A minibinder against a dinitrogenase iron-molybdenum cofactor biosynthesis domain-containing protein

The binder covered two helices and their adjoining loops on this protein from Actinomycetota, a surface that mixed nonpolar side chains with histidines, arginines and a lysine.

Target sequence: MIIATPIDPEGRSAHSWGKAQWIGVADVRDGSVADWTVHEVRWDESHDAGTHGSHHARVVRFLKEQQIEAVVVDHVGDGMARTLHTMGIPTLQSSPGYAQASVLAALRGHHL

Starting binder, 76 residues: SLLPFLRELNDEEVDVLGRFLAPRFDGVGDPEIERRFRRIVRRHSDVVKRAIEKAERTDVNPPFREFIAELKEFIQ

The two are predicted to dock like this:
């Protein structure tokens, strides 16, 4: 299962999805992170600089390119949450600390 | 999810999808973006039908159910 989560430069869970500077992408297999990649997306800049539609398109392009199946976040704005949910991509609650542990914890709690 | 549909889209089509999704939470849409998105859905109708069939077999949230119904209307 391929999971995206916002991160800081140290690989810890970051607060915001829609304004993320960095996204970590986990390929989770058999309860562990089989692959981990880090992407400098700079959505903080595109959120502030572009139109509403161009920012959403950049996020959707990332979801396509990385084949994201779920998102682990602390905060997501209403418009972006609706975009993710409309596409059938669940948003799961992150936890403080290292992002890979946060992803695994979110998946263990997700029986919905 | 609609990942199978996303995989078939080129860069211009992904841009249209993102713009189509963005204004919907306002209740205000761009008619030109909607026309372009309808054309995209019809162009990819076989993969959209397959993605809908898989997605409907899972318990899904209301925004996703509403979008699925909209896609079905677009491919008639």

The binder's second helix lay along the target's Gly53 to Lys64 and reached across to Arg82, Thr83 and Met87. Its N-terminal segment met target Lys64, Gln67 to Glu69, Met87 and Gly88, while its fourth helix covered His85 to Gly88. All structures and outcomes here were computed, and none was confirmed by experiment. Each variant was compared with the reference, the best design up to that point, which was initially the starting binder.

1. Arg19His ranked far lower. Arg19, in the second helix, had rested against target Gly53, and with histidine the complex could not be modelled reliably. A long, flexible side chain may have suited this spot better than a short ring, though one small contact hardly explained so large a change.

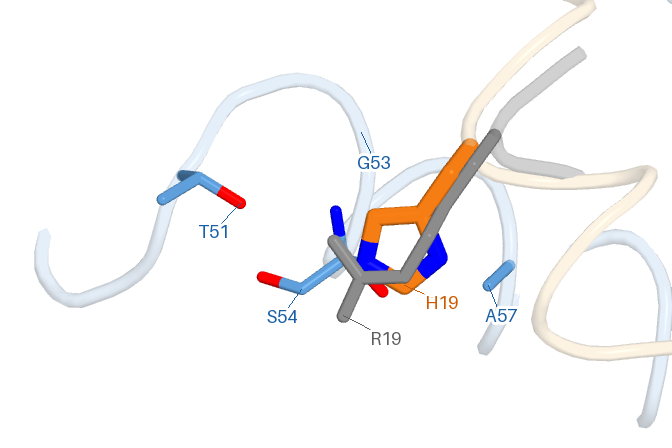
Arg19His near target Gly53 and Ser54, with the old side chain gray, the new one orange and target residues blue. The close-ups each come from a single predicted structure, whose polar contacts are dashed; some don't hold up in repeat predictions, and the text doesn't count them.

2. Leu17Arg/Leu21Tyr was expected to be a much weaker binder. In the second helix, Leu17 had covered target Val60, and Leu21 had met target Thr83, Thr86 and Met87. No dependable binding arrangement emerged. A charge and a bulky polar ring probably suited this largely nonpolar patch poorly, but their effects could not be separated.

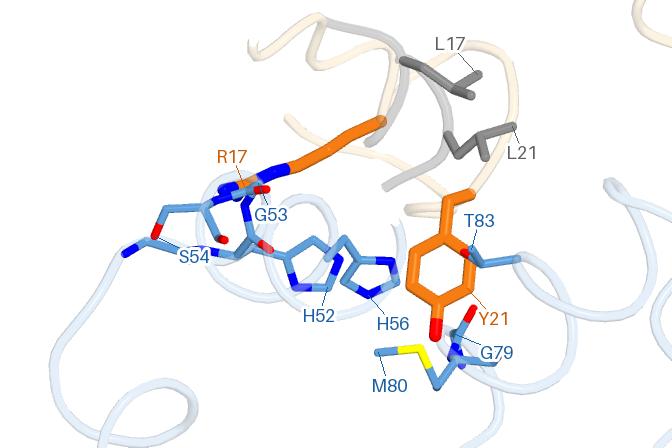
Leu17Arg/Leu21Tyr laid onto the earlier pose, near target His56, Met80 and Thr83.

3. With Leu3Asn/Val14Asp, predicted affinity was far lower. Leu3, in the first helix, had lain against target Gln67, Ile68 and Glu69, and Val14, in the second, against target Val60, Arg61 and Lys64. The binder's placement became uncertain. Either polar replacement could have removed useful nonpolar contact, even with two positive target residues near the new aspartate.

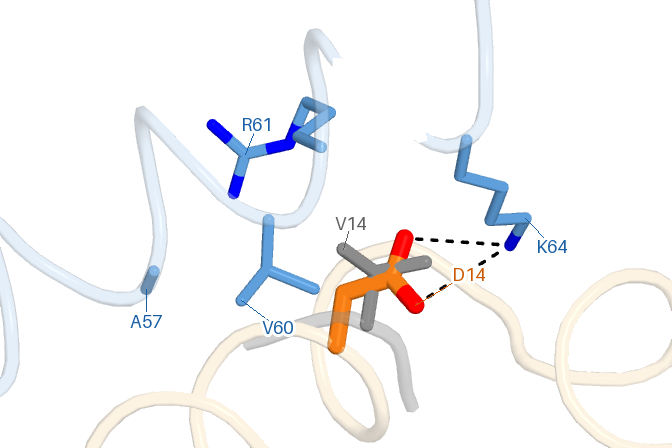
Val14Asp beside target Val60, Arg61 and Lys64.

4. Leu3Tyr/Glu66Asp ranked about level with the reference. Tyr3 kept contact with target Gln67 and Ile68, added Leu63 and Lys64, and hydrogen-bonded to the backbone of Leu63 and Ile68. Binder Ser1 and Leu2 lost their contacts with target Gly88 and Met87, perhaps offsetting those gains. Position 66, in the fourth helix, had no lasting target contact with either side chain.

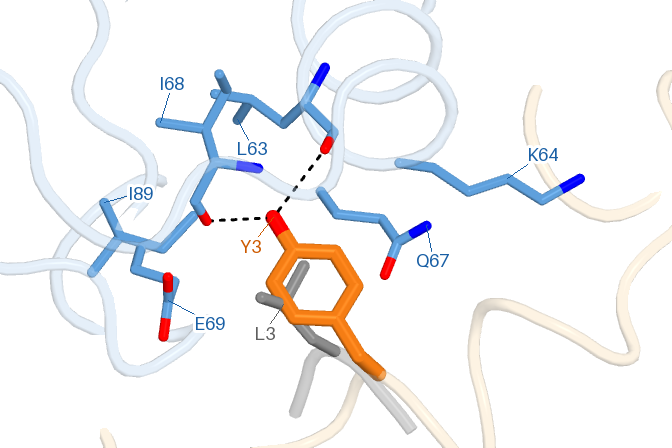
Leu3Tyr among target Leu63, Lys64, Gln67 and Ile68.

5. Ser1Leu made the modelled interaction much weaker. The terminal serine had touched target Gly88, whereas leucine found no consistent partner. Binder Leu2 also lost its backbone hydrogen bond to target Met87. A small polar residue may have fitted the chain end better, but variant 4 had survived the same losses, so they did not explain the size of the drop.

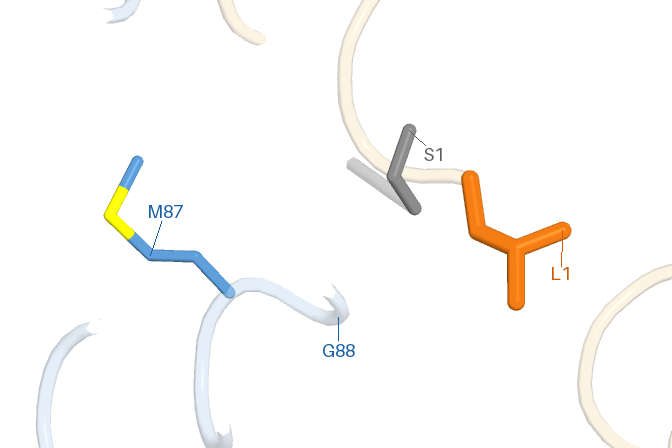
Ser1Leu near target Met87 and Gly88.

6. For Arg19Gln, predicted affinity fell sharply. Arginine had contacted target Gly53, and the glutamine variant, like the histidine one, could not be placed with confidence. Being flexible and polar was apparently not enough here, which suggested that arginine's length or charge mattered in this reference.

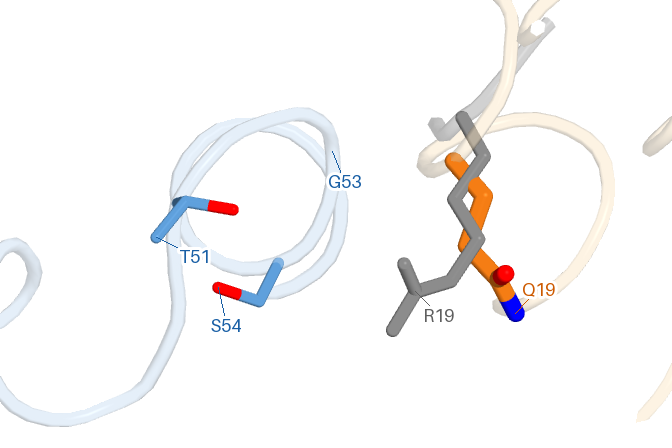
Arg19Gln near target Thr51, Gly53 and Ser54.

7. Arg7Pro/Ala22Gly left predicted affinity essentially unchanged. Position 7, in the first helix, only grazed the target before and after. In the second helix, Gly22 gave up alanine's packing against target His52 and His56, but binder Pro23 reached His52 and the Leu21 backbone hydrogen-bonded to target Thr83. These neighbours may have compensated for the missing methyl group.

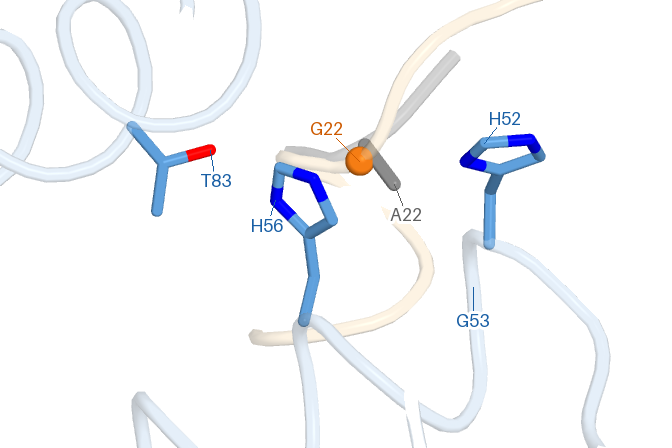
Ala22Gly near target His52, His56 and Thr83.

8. Phe67His was expected to bind about as well as the reference. Phe67, in the fourth helix, had leaned on target Thr86, which the smaller, more polar histidine only brushed. The binder's N-terminus rearranged, with Ser1 bonding to the backbone of target Met87 and Leu2 to that of Thr86. Close phenylalanine packing here seemed dispensable.

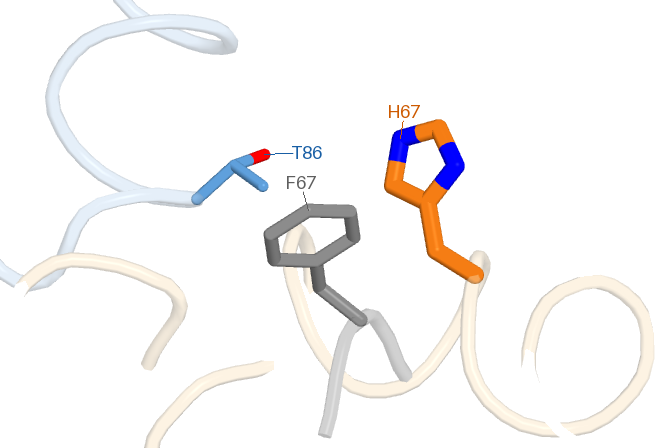
Phe67His beside target Thr86.

9. The modelled interaction held steady with Ala22Ser. Serine exchanged alanine's contacts with target His52 and His56 for a hydrogen bond to the backbone of target Gly53. Together with variant 7, this suggested that several small residues could serve at position 22.

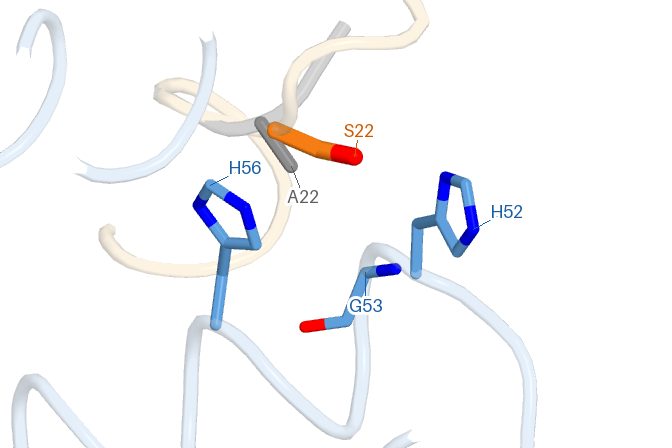
Ala22Ser near target His52, Gly53 and His56.

10. Asp11Arg/Phe64Ile ranked lower. At the start of the second helix, Asp11 had barely reached target Arg61. Arg11 formed a salt bridge with target Glu65 but brought its positive charge close to Arg61, which now paired with binder Asp15. In the fourth helix, Ile64 touched target Thr86 in place of phenylalanine's partners, Met87 and Gly88. Charge repulsion, lost aromatic packing or both could have been responsible.

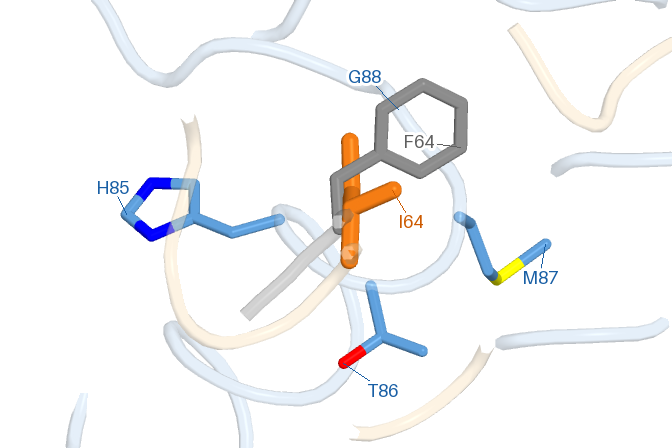
Phe64Ile near target Thr86, Met87 and Gly88.

11. Predicted affinity was far lower for Asp15Leu. Asp15, in the second helix, had made only glancing contact with target Ala57 and Arg61, yet the leucine variant gave no trustworthy model of the complex. A negative charge near Arg61 may have mattered more than that light contact implied.

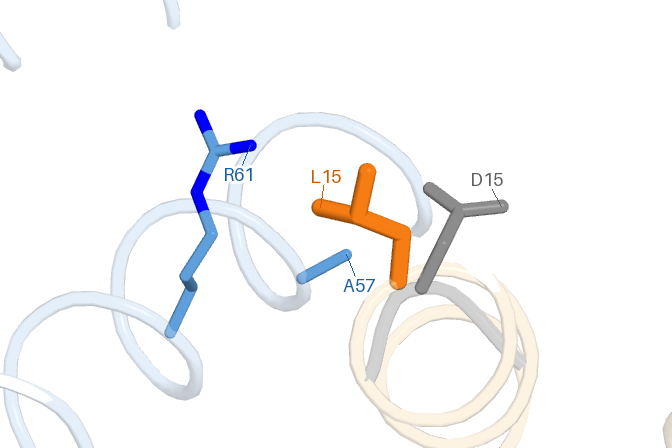
Asp15Leu near target Ala57 and Arg61.

12. Phe25Ser ranked higher and became the reference. Phe25, in the second helix, had pressed against target Arg82, while serine made no persistent target contact. The backbone hydrogen bond from binder Leu9 to target Lys64 also disappeared. These losses did not explain the gain, although removing a bulky ring may have let the helix settle more comfortably.

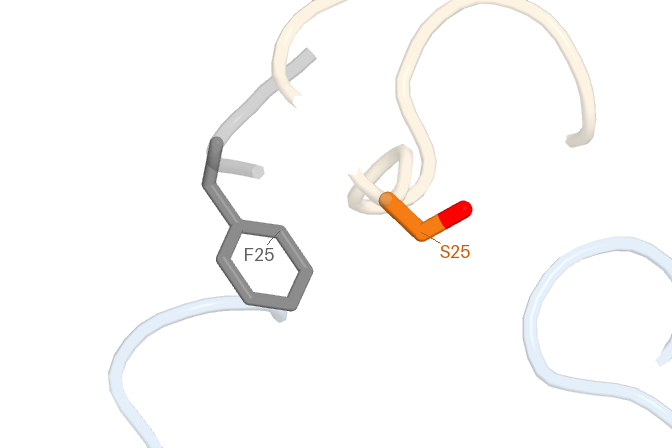
Phe25Ser, with no target residue close enough to be drawn.

13. Arg19His, now alongside Ser25, was expected to be a far weaker binder. Histidine kept the contact with target Gly53 and added Ser54. Elsewhere, binder Ser1, Leu3 and Phe64 lost contact with target Gly88, Ile68 and Met87, respectively. The cost may therefore have come from altered seating across the interface.

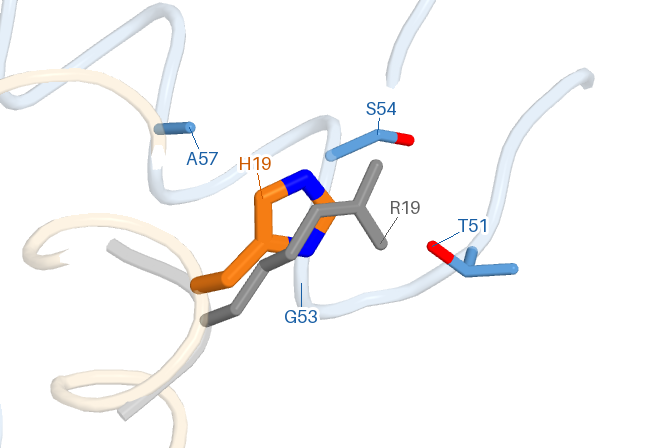
Arg19His near target Gly53, Ser54 and Ala57.

14. The modelled interaction got weaker with Glu34Arg. Neither side chain at this third-helix position stayed in contact with the target, although binder Leu2 and Leu3 came away from target Met87 and Ile68. The contacts offered no direct explanation; the charge reversal may have acted through the binder's fold or at long range.

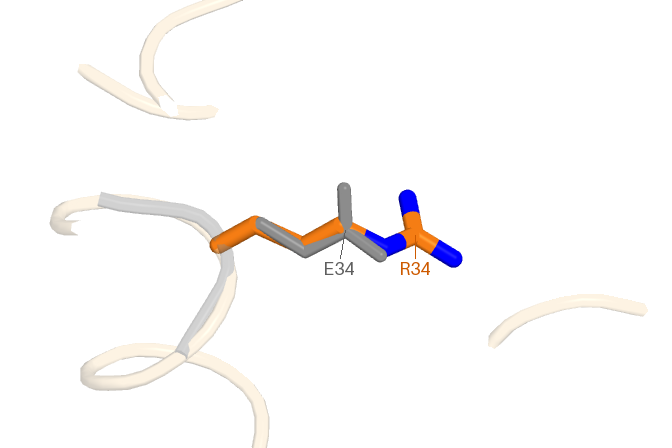
Glu34Arg, with no target residue near enough to be shown.

15. Asp15Glu/Arg19His ranked about the same as the reference. His19 touched target Gly53, as arginine had. Glu15, one methylene longer than aspartate, formed a salt bridge with target Arg61, and binder Leu9 regained its bond to target Lys64. This design differed from variant 13 only by Glu15, so the glutamate appeared to offset the histidine's cost, plausibly through that bridge. Neither mutation was carried forward from this variant.

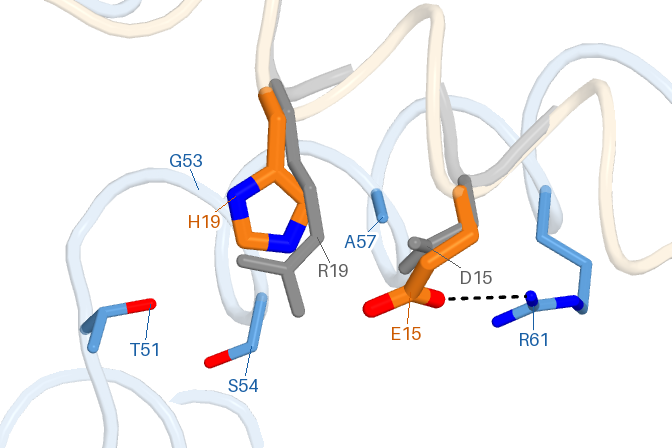
Asp15Glu/Arg19His near target Gly53, Ser54 and Arg61.

16. Val14Thr lowered predicted affinity. Threonine still met target Val60 and Arg61 but lost valine's packing against Lys64, and the binder's first two residues let go of target Met87 and Gly88. Threonine is close to valine in shape, so the result suggested that this site preferred a methyl group to a hydroxyl.

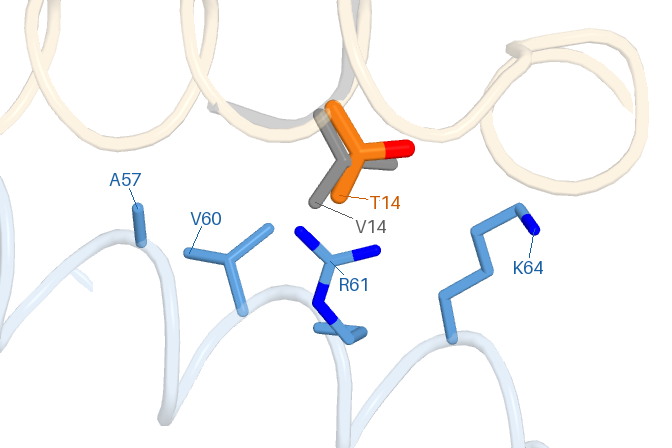
Val14Thr beside target Val60, Arg61 and Lys64.

17. Val14Trp ranked far lower. Tryptophan touched target Val60 and Lys64 and reached Met87, but lost Arg61, and the binder shifted on the target. Its N-terminal contacts with target Met87 and Gly88 broke, and a new salt bridge from binder Asp11 to target Lys64 did not make up the difference. The ring was probably too large for a site that accommodated valine.

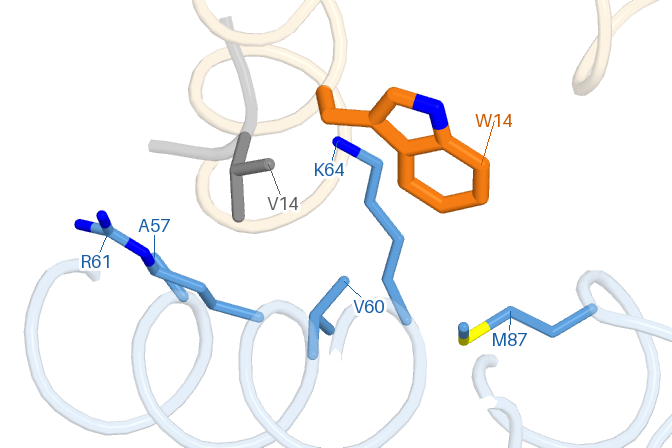
Val14Trp among target Val60, Arg61, Lys64 and Met87.

18. Leu6Phe was expected to be a weaker binder. From the first helix, Leu6 had nestled among target Leu63, Lys64 and Met87, whereas phenylalanine retained only Met87. The binder's first two residues lost contacts, and its Asp11 approached the like-charged target Glu65. A flat, rigid ring apparently fitted this recess less well than branched leucine.

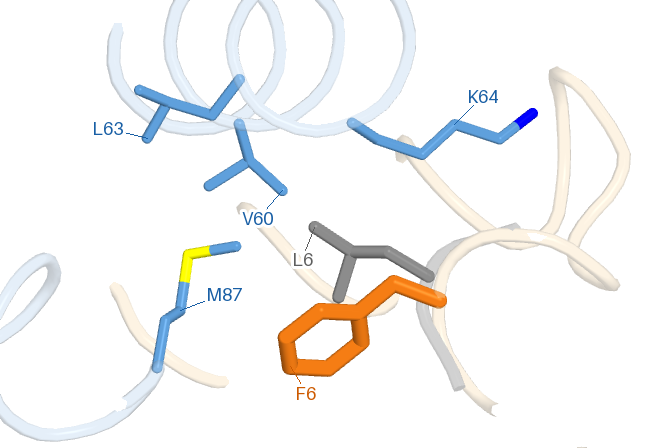
Leu6Phe near target Leu63, Lys64 and Met87.

19. With Asp15Glu/Thr58Glu, the modelled interaction got stronger, and both mutations entered the reference. Where aspartate had only skimmed target Ala57, Glu15 again formed a salt bridge with target Arg61. Loop position 58 had no stable target contact before or after, while nearby binder Asn61 gained a hydrogen bond to the backbone of target His85. The salt bridge was a plausible cause, consistent with variant 15, but neither mutation was tested alone on this reference.

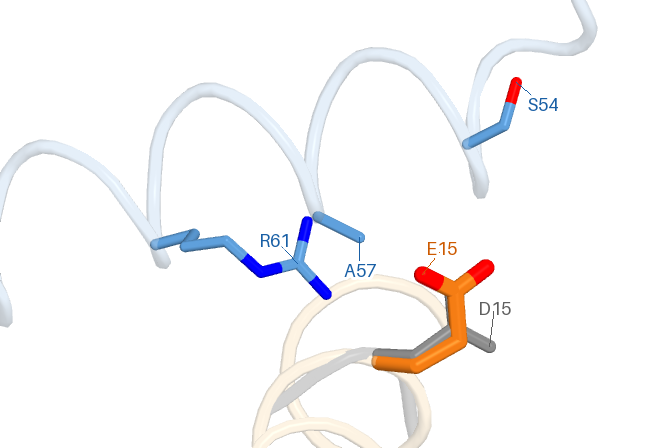
Asp15Glu near target Ser54, Ala57 and Arg61.

The best design overall was variant 19, carrying Asp15Glu/Phe25Ser/Thr58Glu. It ranked higher than the starting binder, and its interface was predicted with confidence.

Final sequence: SLLPFLRELNDEEVEVLGRFLAPRSDGVGDPEIERRFRRIVRRHSDVVKRAIEKAEREDVNPPFREFIAELKEFIQ

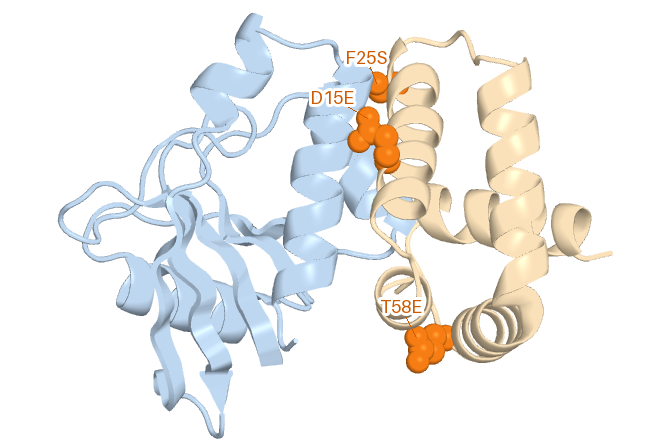
The whole final complex, with the target pale blue, the binder pale orange and side chains that differ from the start as orange spheres.

The predictions favored compact nonpolar side chains over the target's Val60, Leu63, Lys64 and Met87. Binder Leu6 and Val14 had the clearest support: a larger ring at either position, or a hydroxyl at 14, lowered predicted affinity. Leu17, Leu21 and Phe64 extended that packing, though they were changed only in double mutants.

Around this core, the predictions favored an acidic residue at binder position 15, with glutamate reaching target Arg61, along with serine at 1 and serine over phenylalanine at 25. Arg19 was the safest choice beside target Gly53, since histidine was tolerated only with Glu15. Small residues at 22, histidine at 67 and tyrosine at 3 (tested with Asp66) made little difference. The changes to avoid, on these predictions, were added bulk or polarity at the core positions, leucine at 1 or 15, arginine at 34 and, less certainly, a positive charge facing target Arg61.